Mutating a nanobody against a DUF910 family protein

The surface this nanobody covers is a largely helical face of a DUF910 family protein from Bacilli, where aromatic and aliphatic side chains lie among polar and charged ones.

The target sequence is: MKTIYDIQQFLKQYGTIIYVGSRLADLELMEEELKDLYQSQLIETQKFQNALFLLRHEIQMEKEKKK

The starting nanobody, the binder, is: QVQLVETGGGLVQPGGSLRLSCTASGFSYGRIIMNWVRQAPGKGLEWLSGIDEKSGTKYYADSVKGRFTISRDNAKNTLYLQMNSLQPDDTAVYFCAKLPIVADEDTGEQDFNIYWGQGTQVTVSS

The two are predicted to dock like this:
Amino acid sequence: MKTIYDIQQFLKQYGTIIYVGSRLADLELMEEELKDLYQSQLIETQKFQNALFLLRHEIQMEKEKKK
Amino acid sequence: QVQLVETGGGLVQPGGSLRLSCTASGFSYGRIIMNWVRQAPGKGLEWLSGIDEKSGTKYYADSVKGRFTISRDNAKNTLYLQMNSLQPDDTAVYFCAKLPIVADEDTGEQDFNIYWGQGTQVTVSS
Repeated sequence: MKTIYDIQQFLKQYGTIIYVGSRLADLELMEEELKDLYQSQLIETQKFQNALFLLRHEIQMEKEKKK
Repeated sequence: QVQLVETGGGLVQPGGSLRLSCTASGFSYGRIIMNWVRQAPGKGLEWLSGIDEKSGTKYYADSVKGRFTISRDNAKNTLYLQMNSLQPDDTAVYFCAKLPIVADEDTGEQDFNIYWGQGTQVTVSS
């Protein structure tokens, strides 16, 4: 997975549609859903780590926009 | 406080090889993935490789699989990236990053922050 969109499409196939009205809140919910899939053994470890890295990085960037 | 320092960047000819080093200090909680990422001029971040500190399991992006090798020397607390068959589009600033992914089993504490180095420049040009 290379983009946040790729992660969104992956989560969507498990019935997860995230739309709460802010990008930061959406990203944080995506991270929690991704963790739940990993704990339920529904995502490979390599794919989980790649996706988690992209999400946490994007979350840090969103938080830093408000300096 | 966690600190990461990358070294080993430089100028290399196409087809050449280079080994990057990352020394880490400080403490973070949980099960840790050490990572290499890069950012080419005017591009977004690209995740390249990761290694699970506990199991030693190695992970690679398809774009670098077979050319790059991640490794770790636990005695020196040093992460390596061996880069072979370098091409001009491998030109970027290369960062190491520490990613905690699971809570510490003993304490239950978890640190979800990514810790970054300042990066090292790699330039592939004839």

Residues are numbered sequentially along each chain, not by an antibody scheme. Every structure and every effect on binding here is a computed prediction, not a measurement. Each round mutates the current lead, the best design so far, and is judged against it.

Round 1 puts aspartate in place of the binder's Asn35, in CDR1. The starting design has no reliable placement on the target, so its contacts are unknown. The variant is predicted to bind less strongly than the current lead and is dropped. It is no more securely placed, so no contact explains the cost of trading an amide for a negative charge.

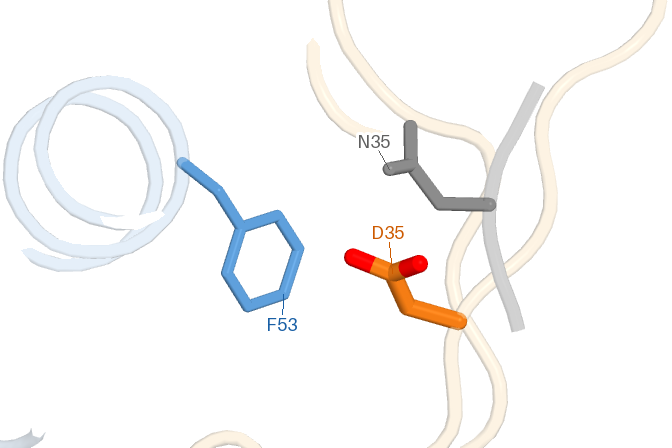
Aspartate in place of Asn35 beside target Phe53, with the old side chain gray, the new one orange and the target blue. Each close-up shows one of several predicted models, with close polar atoms joined by dashes; only those that persist from model to model count as bonds in the text.

Round 2 puts aspartate in place of Leu99 and tryptophan in place of Phe112, two CDR3 residues with no known partners yet. With this pair, predicted binding weakens. The pose stays uncertain, and either the new charge or the larger ring could be responsible.

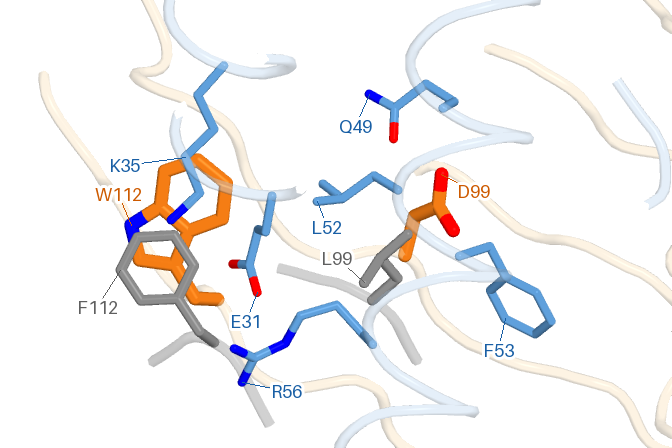
Aspartate in place of Leu99 and tryptophan in place of Phe112, with target residues including Lys35, Leu52, Phe53 and Arg56.

Round 3 tries methionine in place of Ile114, another CDR3 residue whose contacts are unresolved. When this is modeled, the complex is destabilized. No dependable pose emerges. Both side chains are hydrophobic, so isoleucine's stiffer, branched shape may matter.

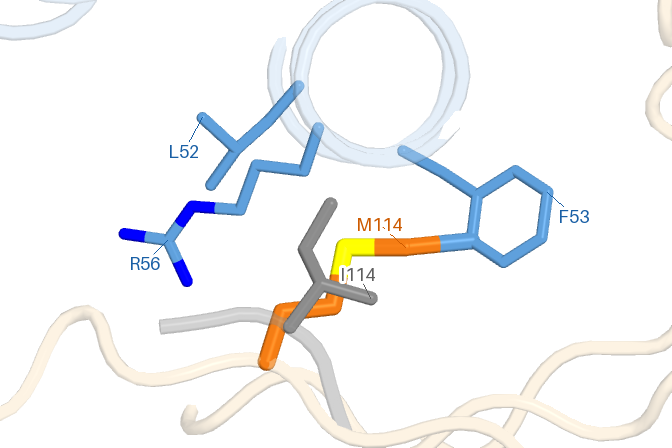
Methionine in place of Ile114, with target Leu52, Phe53 and Arg56 and the old binder laid onto the new pose.

Round 4 puts isoleucine in place of Leu99 in CDR3, again without known contacts. Engineered into the current lead, the mutation is predicted to loosen binding. It only moves a branch closer to the backbone, and the still uncertain complex cannot show why that hurts.

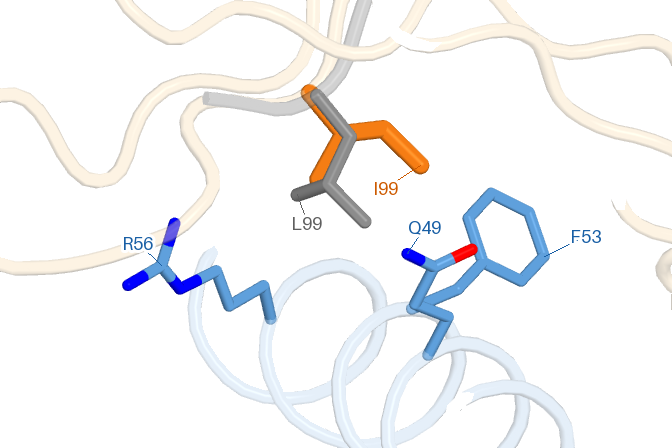
Isoleucine in place of Leu99, with target Gln49, Phe53 and Arg56.

Round 5 puts serine in place of Tyr59 in CDR2, whose partners are likewise undefined. If this mutation is made, binding is expected to be poorer. Serine keeps a hydroxyl but gives up the ring, so lost packing is plausible, though no trustworthy pose supports the idea.

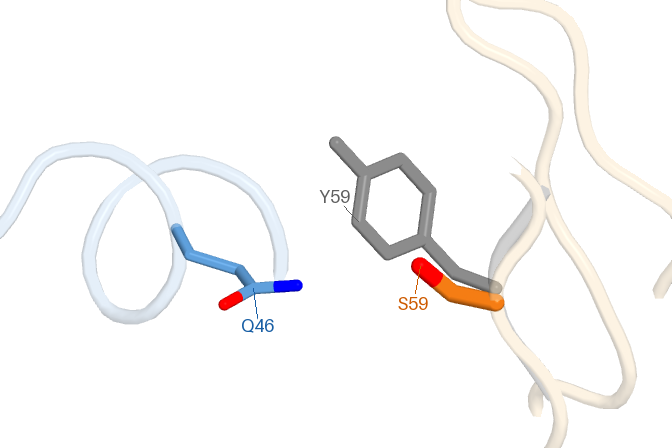
Serine in place of Tyr59, with target Gln46 and the old binder laid onto the new pose.

Round 6, still working from the unplaced starting design, puts tyrosine in place of Asn113 in CDR3. Predicted binding improves greatly, and the variant becomes the current lead. The nanobody now takes a definite position, with Tyr113 lying against target Gln60 and Glu64 and hydrogen bonding to the latter. Tyrosine reaches farther than asparagine and offers both a broad ring and a hydroxyl donor, which probably helps settle the complex.

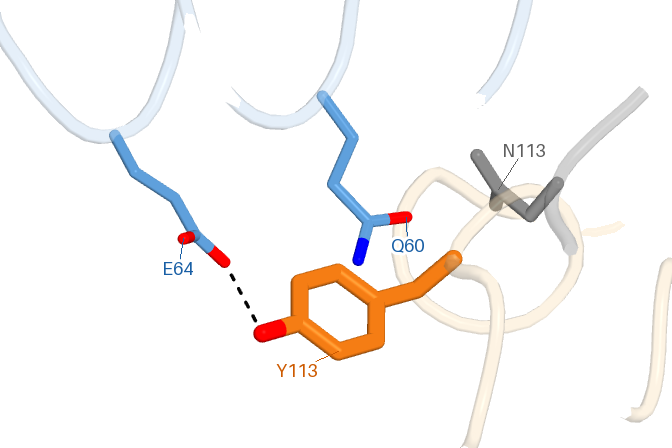
Tyrosine in place of Asn113, with target Gln60 and Glu64.

Round 7 again puts aspartate in place of Asn35, which now rests against target Phe53. The variant is predicted to bind far less strongly than the current lead, and the defined pose disappears. A carboxylate is costly to strip of water and gets little back from a phenyl ring, which may explain why this mutation fares badly in both backgrounds.

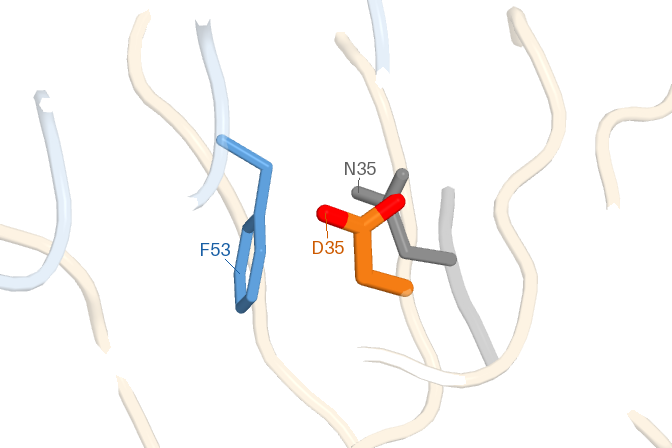
Aspartate in place of Asn35, with target Phe53.

Round 8 puts glutamate in place of Ile114, whose side chain meets target Phe53, Arg56 and His57 while its backbone hydrogen bonds to target Gln60. With glutamate, predicted binding weakens sharply, and the placement becomes uncertain. The nearby arginine might seem to invite an acid, but nonpolar packing appears to matter more. Together with the methionine result, this suggests a need for both hydrophobicity and a particular shape.

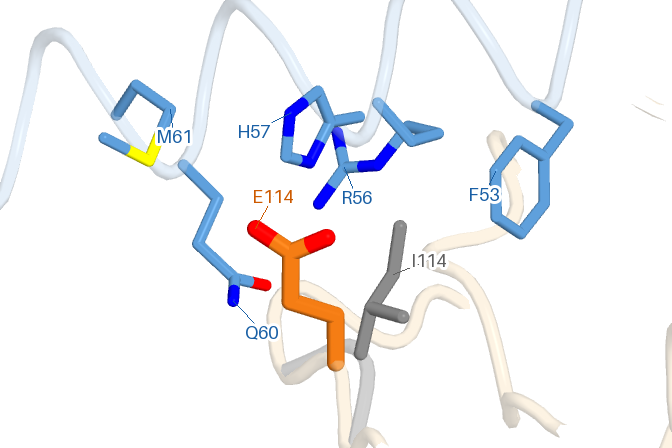
Glutamate in place of Ile114, laid onto the earlier pose, with target Phe53, Arg56, His57, Gln60 and Met61.

Round 9 combines isoleucine in place of Lys58, a CDR2 residue that grazes target Gln46, with proline in place of Ala97, which contacts target Phe53 from the base of CDR3. The modeled complex is strongly destabilized and loses its clear arrangement. Proline removes a backbone hydrogen bond donor and could distort the strand beside that ring, but the two effects cannot be separated.

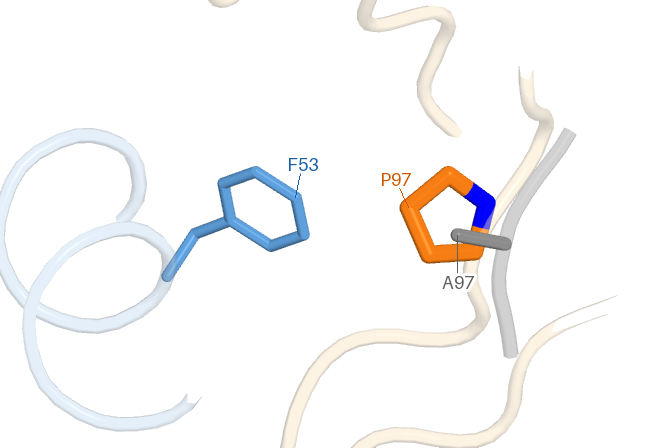
Proline in place of Ala97, with target Phe53.

Round 10 changes one of those positions alone, with threonine in place of Lys58 at the fringe of target Gln46. The mutation is predicted to roughly preserve binding, and the current lead stays. Threonine makes the same glancing contact, and binder Asp62 no longer sits near the like-charged target Glu44, to no evident benefit. This tolerance casts suspicion on the proline in round 9, although isoleucine itself remains untested alone.

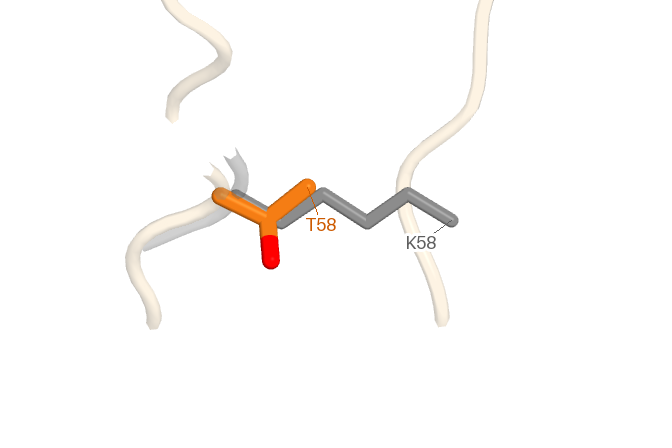
Threonine in place of Lys58, with no target residue close enough to draw.

Round 11 puts glutamate in place of both Pro100 and Asp111 in CDR3, neither of which touches the target consistently. If both mutations are made, binding is expected to be better, and the pair is carried forward. Neither glutamate makes a steady contact, but the pose shifts. Binder Arg31 gains a hydrogen bond to target Tyr38, while binder Ile33 and Trp47 settle against target Gln49 and Gln46, respectively. Binder Leu99 and Phe112 stop packing against target Arg56, and binder Asp62 parts from target Glu44. The benefit is probably indirect, perhaps through a change in loop shape, and neither mutation can take sole credit.

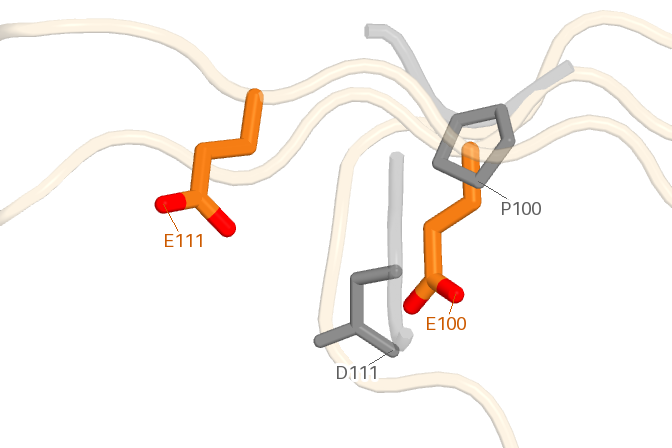
Glutamate in place of Pro100 and Asp111, with the old binder laid onto the new pose and no target residue close enough to draw.

Round 12 puts arginine in place of Glu109, a CDR3 residue that only brushes target Gln39. Predicted binding is essentially unaffected, and the mutation is not kept. Arginine touches the glutamine just as lightly, while binder Leu99 gains a contact with target Phe53. Indifference to a charge reversal suggests a side chain facing mostly solvent.

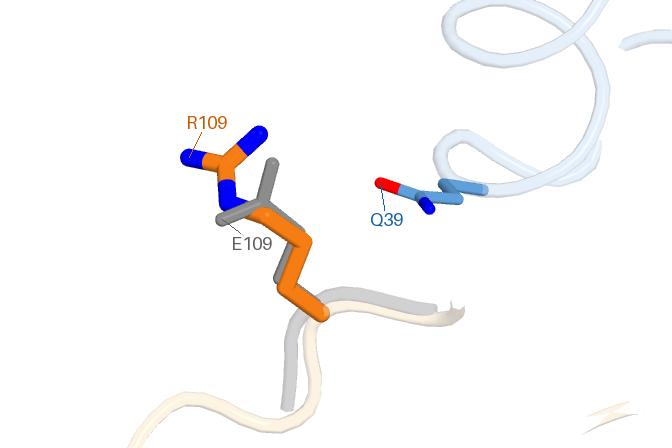
Arginine in place of Glu109, with target Gln39.

Round 13 tries serine in place of Glu109, at the same marginal contact with target Gln39. The variant is predicted to bind about as strongly as the current lead, which is retained. Serine also skims the glutamine, so length seems to matter as little as charge here.

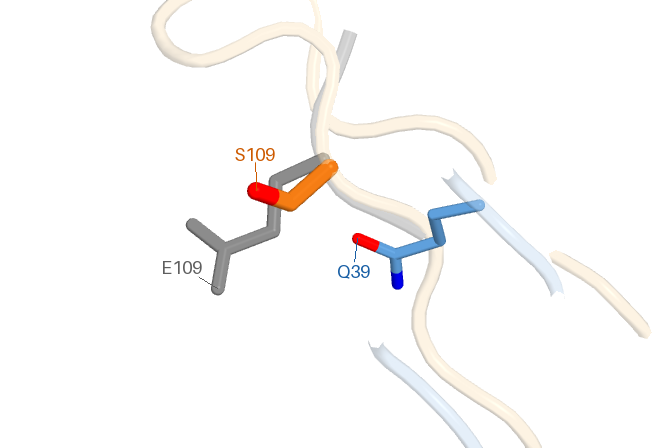
Serine in place of Glu109, with target Gln39.

Round 14 puts valine in place of Phe112. This CDR3 ring nestles among target Lys35, Tyr38, Phe48 and Leu52, and its backbone hydrogen bonds to target Arg56. With valine, predicted binding weakens greatly. The backbone bond and the contacts with target Lys35 and Leu52 survive, but valine reaches neither aromatic residue. It probably leaves the pocket underfilled, and a new contact between binder Ile101 and target Tyr38 does not compensate.

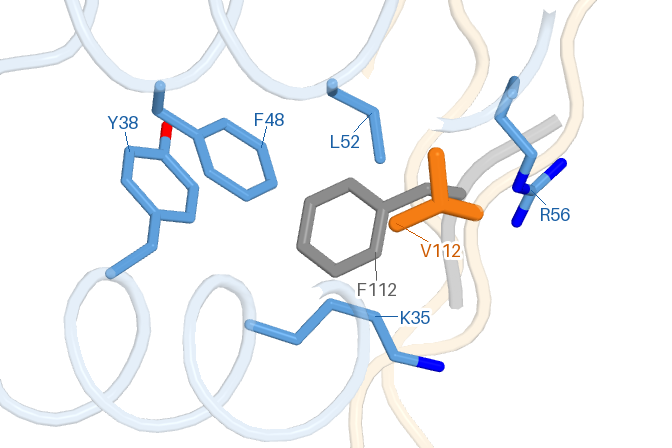
Valine in place of Phe112, with target Lys35, Tyr38, Phe48, Leu52 and Arg56.

Round 15 puts glutamate in place of Asp52, a CDR2 residue with no lasting target contact. When this is modeled, the complex is stabilized, and the variant becomes the current lead. One extra methylene keeps the charge and brings the side chain just within reach of target Thr45. So faint a contact does not really explain the gain.

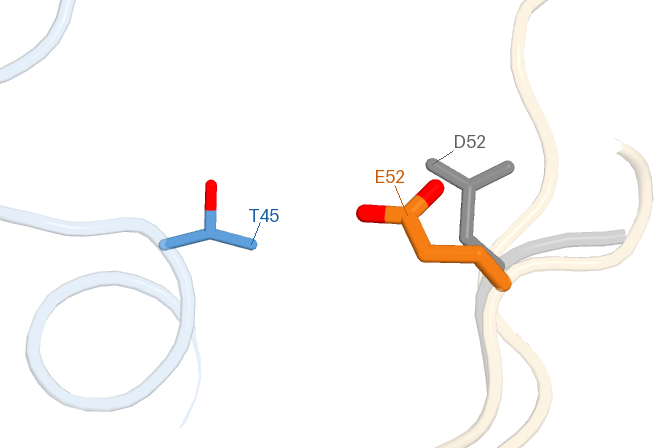
Glutamate in place of Asp52, with target Thr45.

Round 16 puts threonine in place of Arg31, which hydrogen bonds from CDR1 to target Tyr38 and Thr45. Engineered into the current lead, the mutation is predicted to loosen binding greatly. Threonine finds no steady partner. In the binder's framework, Leu45 loses target Phe53, and Trp47 loses target Gln49 and Phe53, although binder Ile101 picks up target Tyr38. The arginine's bonds may therefore help hold the wider interface in register.

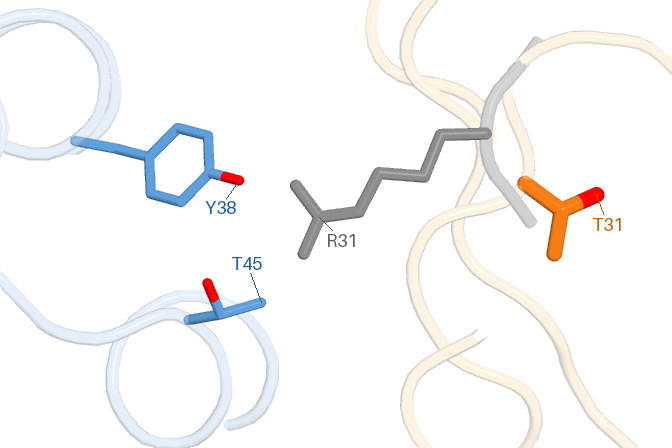
Threonine in place of Arg31, with target Tyr38 and Thr45.

Round 17 tries glutamine in place of Arg31, the same partner of target Tyr38 and Thr45. Predicted binding suffers, though less than with threonine. Glutamine only grazes target Tyr38 and makes neither hydrogen bond. Binder Trp47 again loses target Gln49, and binder Ile101 again meets target Tyr38. Polarity alone seems insufficient without arginine's reach and multiple donors.

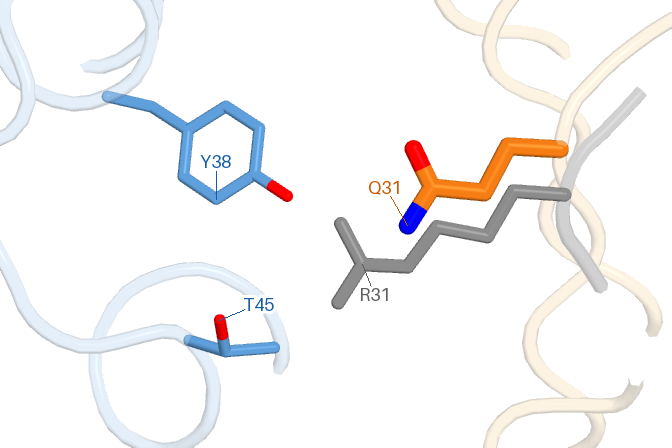
Glutamine in place of Arg31, with target Tyr38 and Thr45.

The best design overall is the lead from round 15, with glutamate in place of Asp52, Pro100 and Asp111, and tyrosine in place of Asn113. It is predicted to bind far better than the start, through a confidently modeled interface.

Its sequence is: QVQLVETGGGLVQPGGSLRLSCTASGFSYGRIIMNWVRQAPGKGLEWLSGIEEKSGTKYYADSVKGRFTISRDNAKNTLYLQMNSLQPDDTAVYFCAKLEIVADEDTGEQEFYIYWGQGTQVTVSS

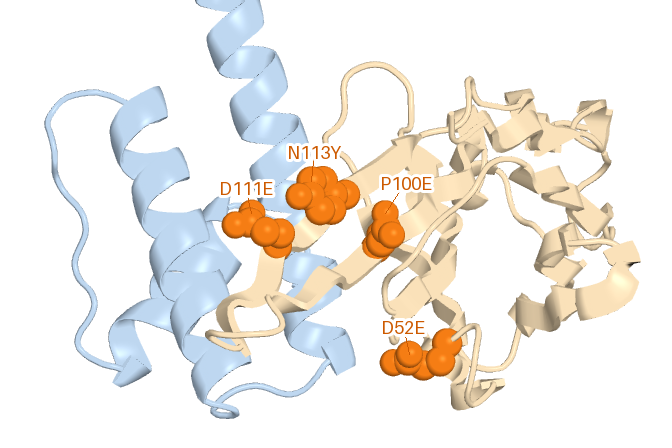
The whole final complex, with the target pale blue, the binder pale orange and the side chains that differ from the start as orange spheres.

The predictions favor a binder that surrounds target Phe53 with uncharged, closely fitting side chains. Here these are the binder's Asn35, Ala97 and Ile114, together with framework Val37, Leu45, Trp47 and Trp116. They also favor phenylalanine at binder position 112, filling the pocket by target Tyr38 and Phe48, and arginine at binder position 31, bridging target Tyr38 and Thr45. Around this core, binder Tyr59 lies against target Thr45 and Gln46, binder Gln39 hydrogen bonds to target His57, and the binder's backbone bonds to target Gln39, Gln46 and Arg56.

Tyrosine is favored at binder position 113, where it first yields a defined pose, although it is not among the main contacts of the final model. Glutamate is favored at binder position 52 and, as a pair, at 100 and 111, for reasons that direct contacts leave open. Binder positions 58 and 109 tolerate the single mutations tried. The models argue against placing acids beside target Phe53, shrinking the binder's aromatic residues at 59 and 112, or shortening its Arg31, and probably against proline at its position 97. Even conservative swaps at binder Leu99 and Ile114 are disfavored in the starting design, suggesting that shape counts as well as hydrophobicity.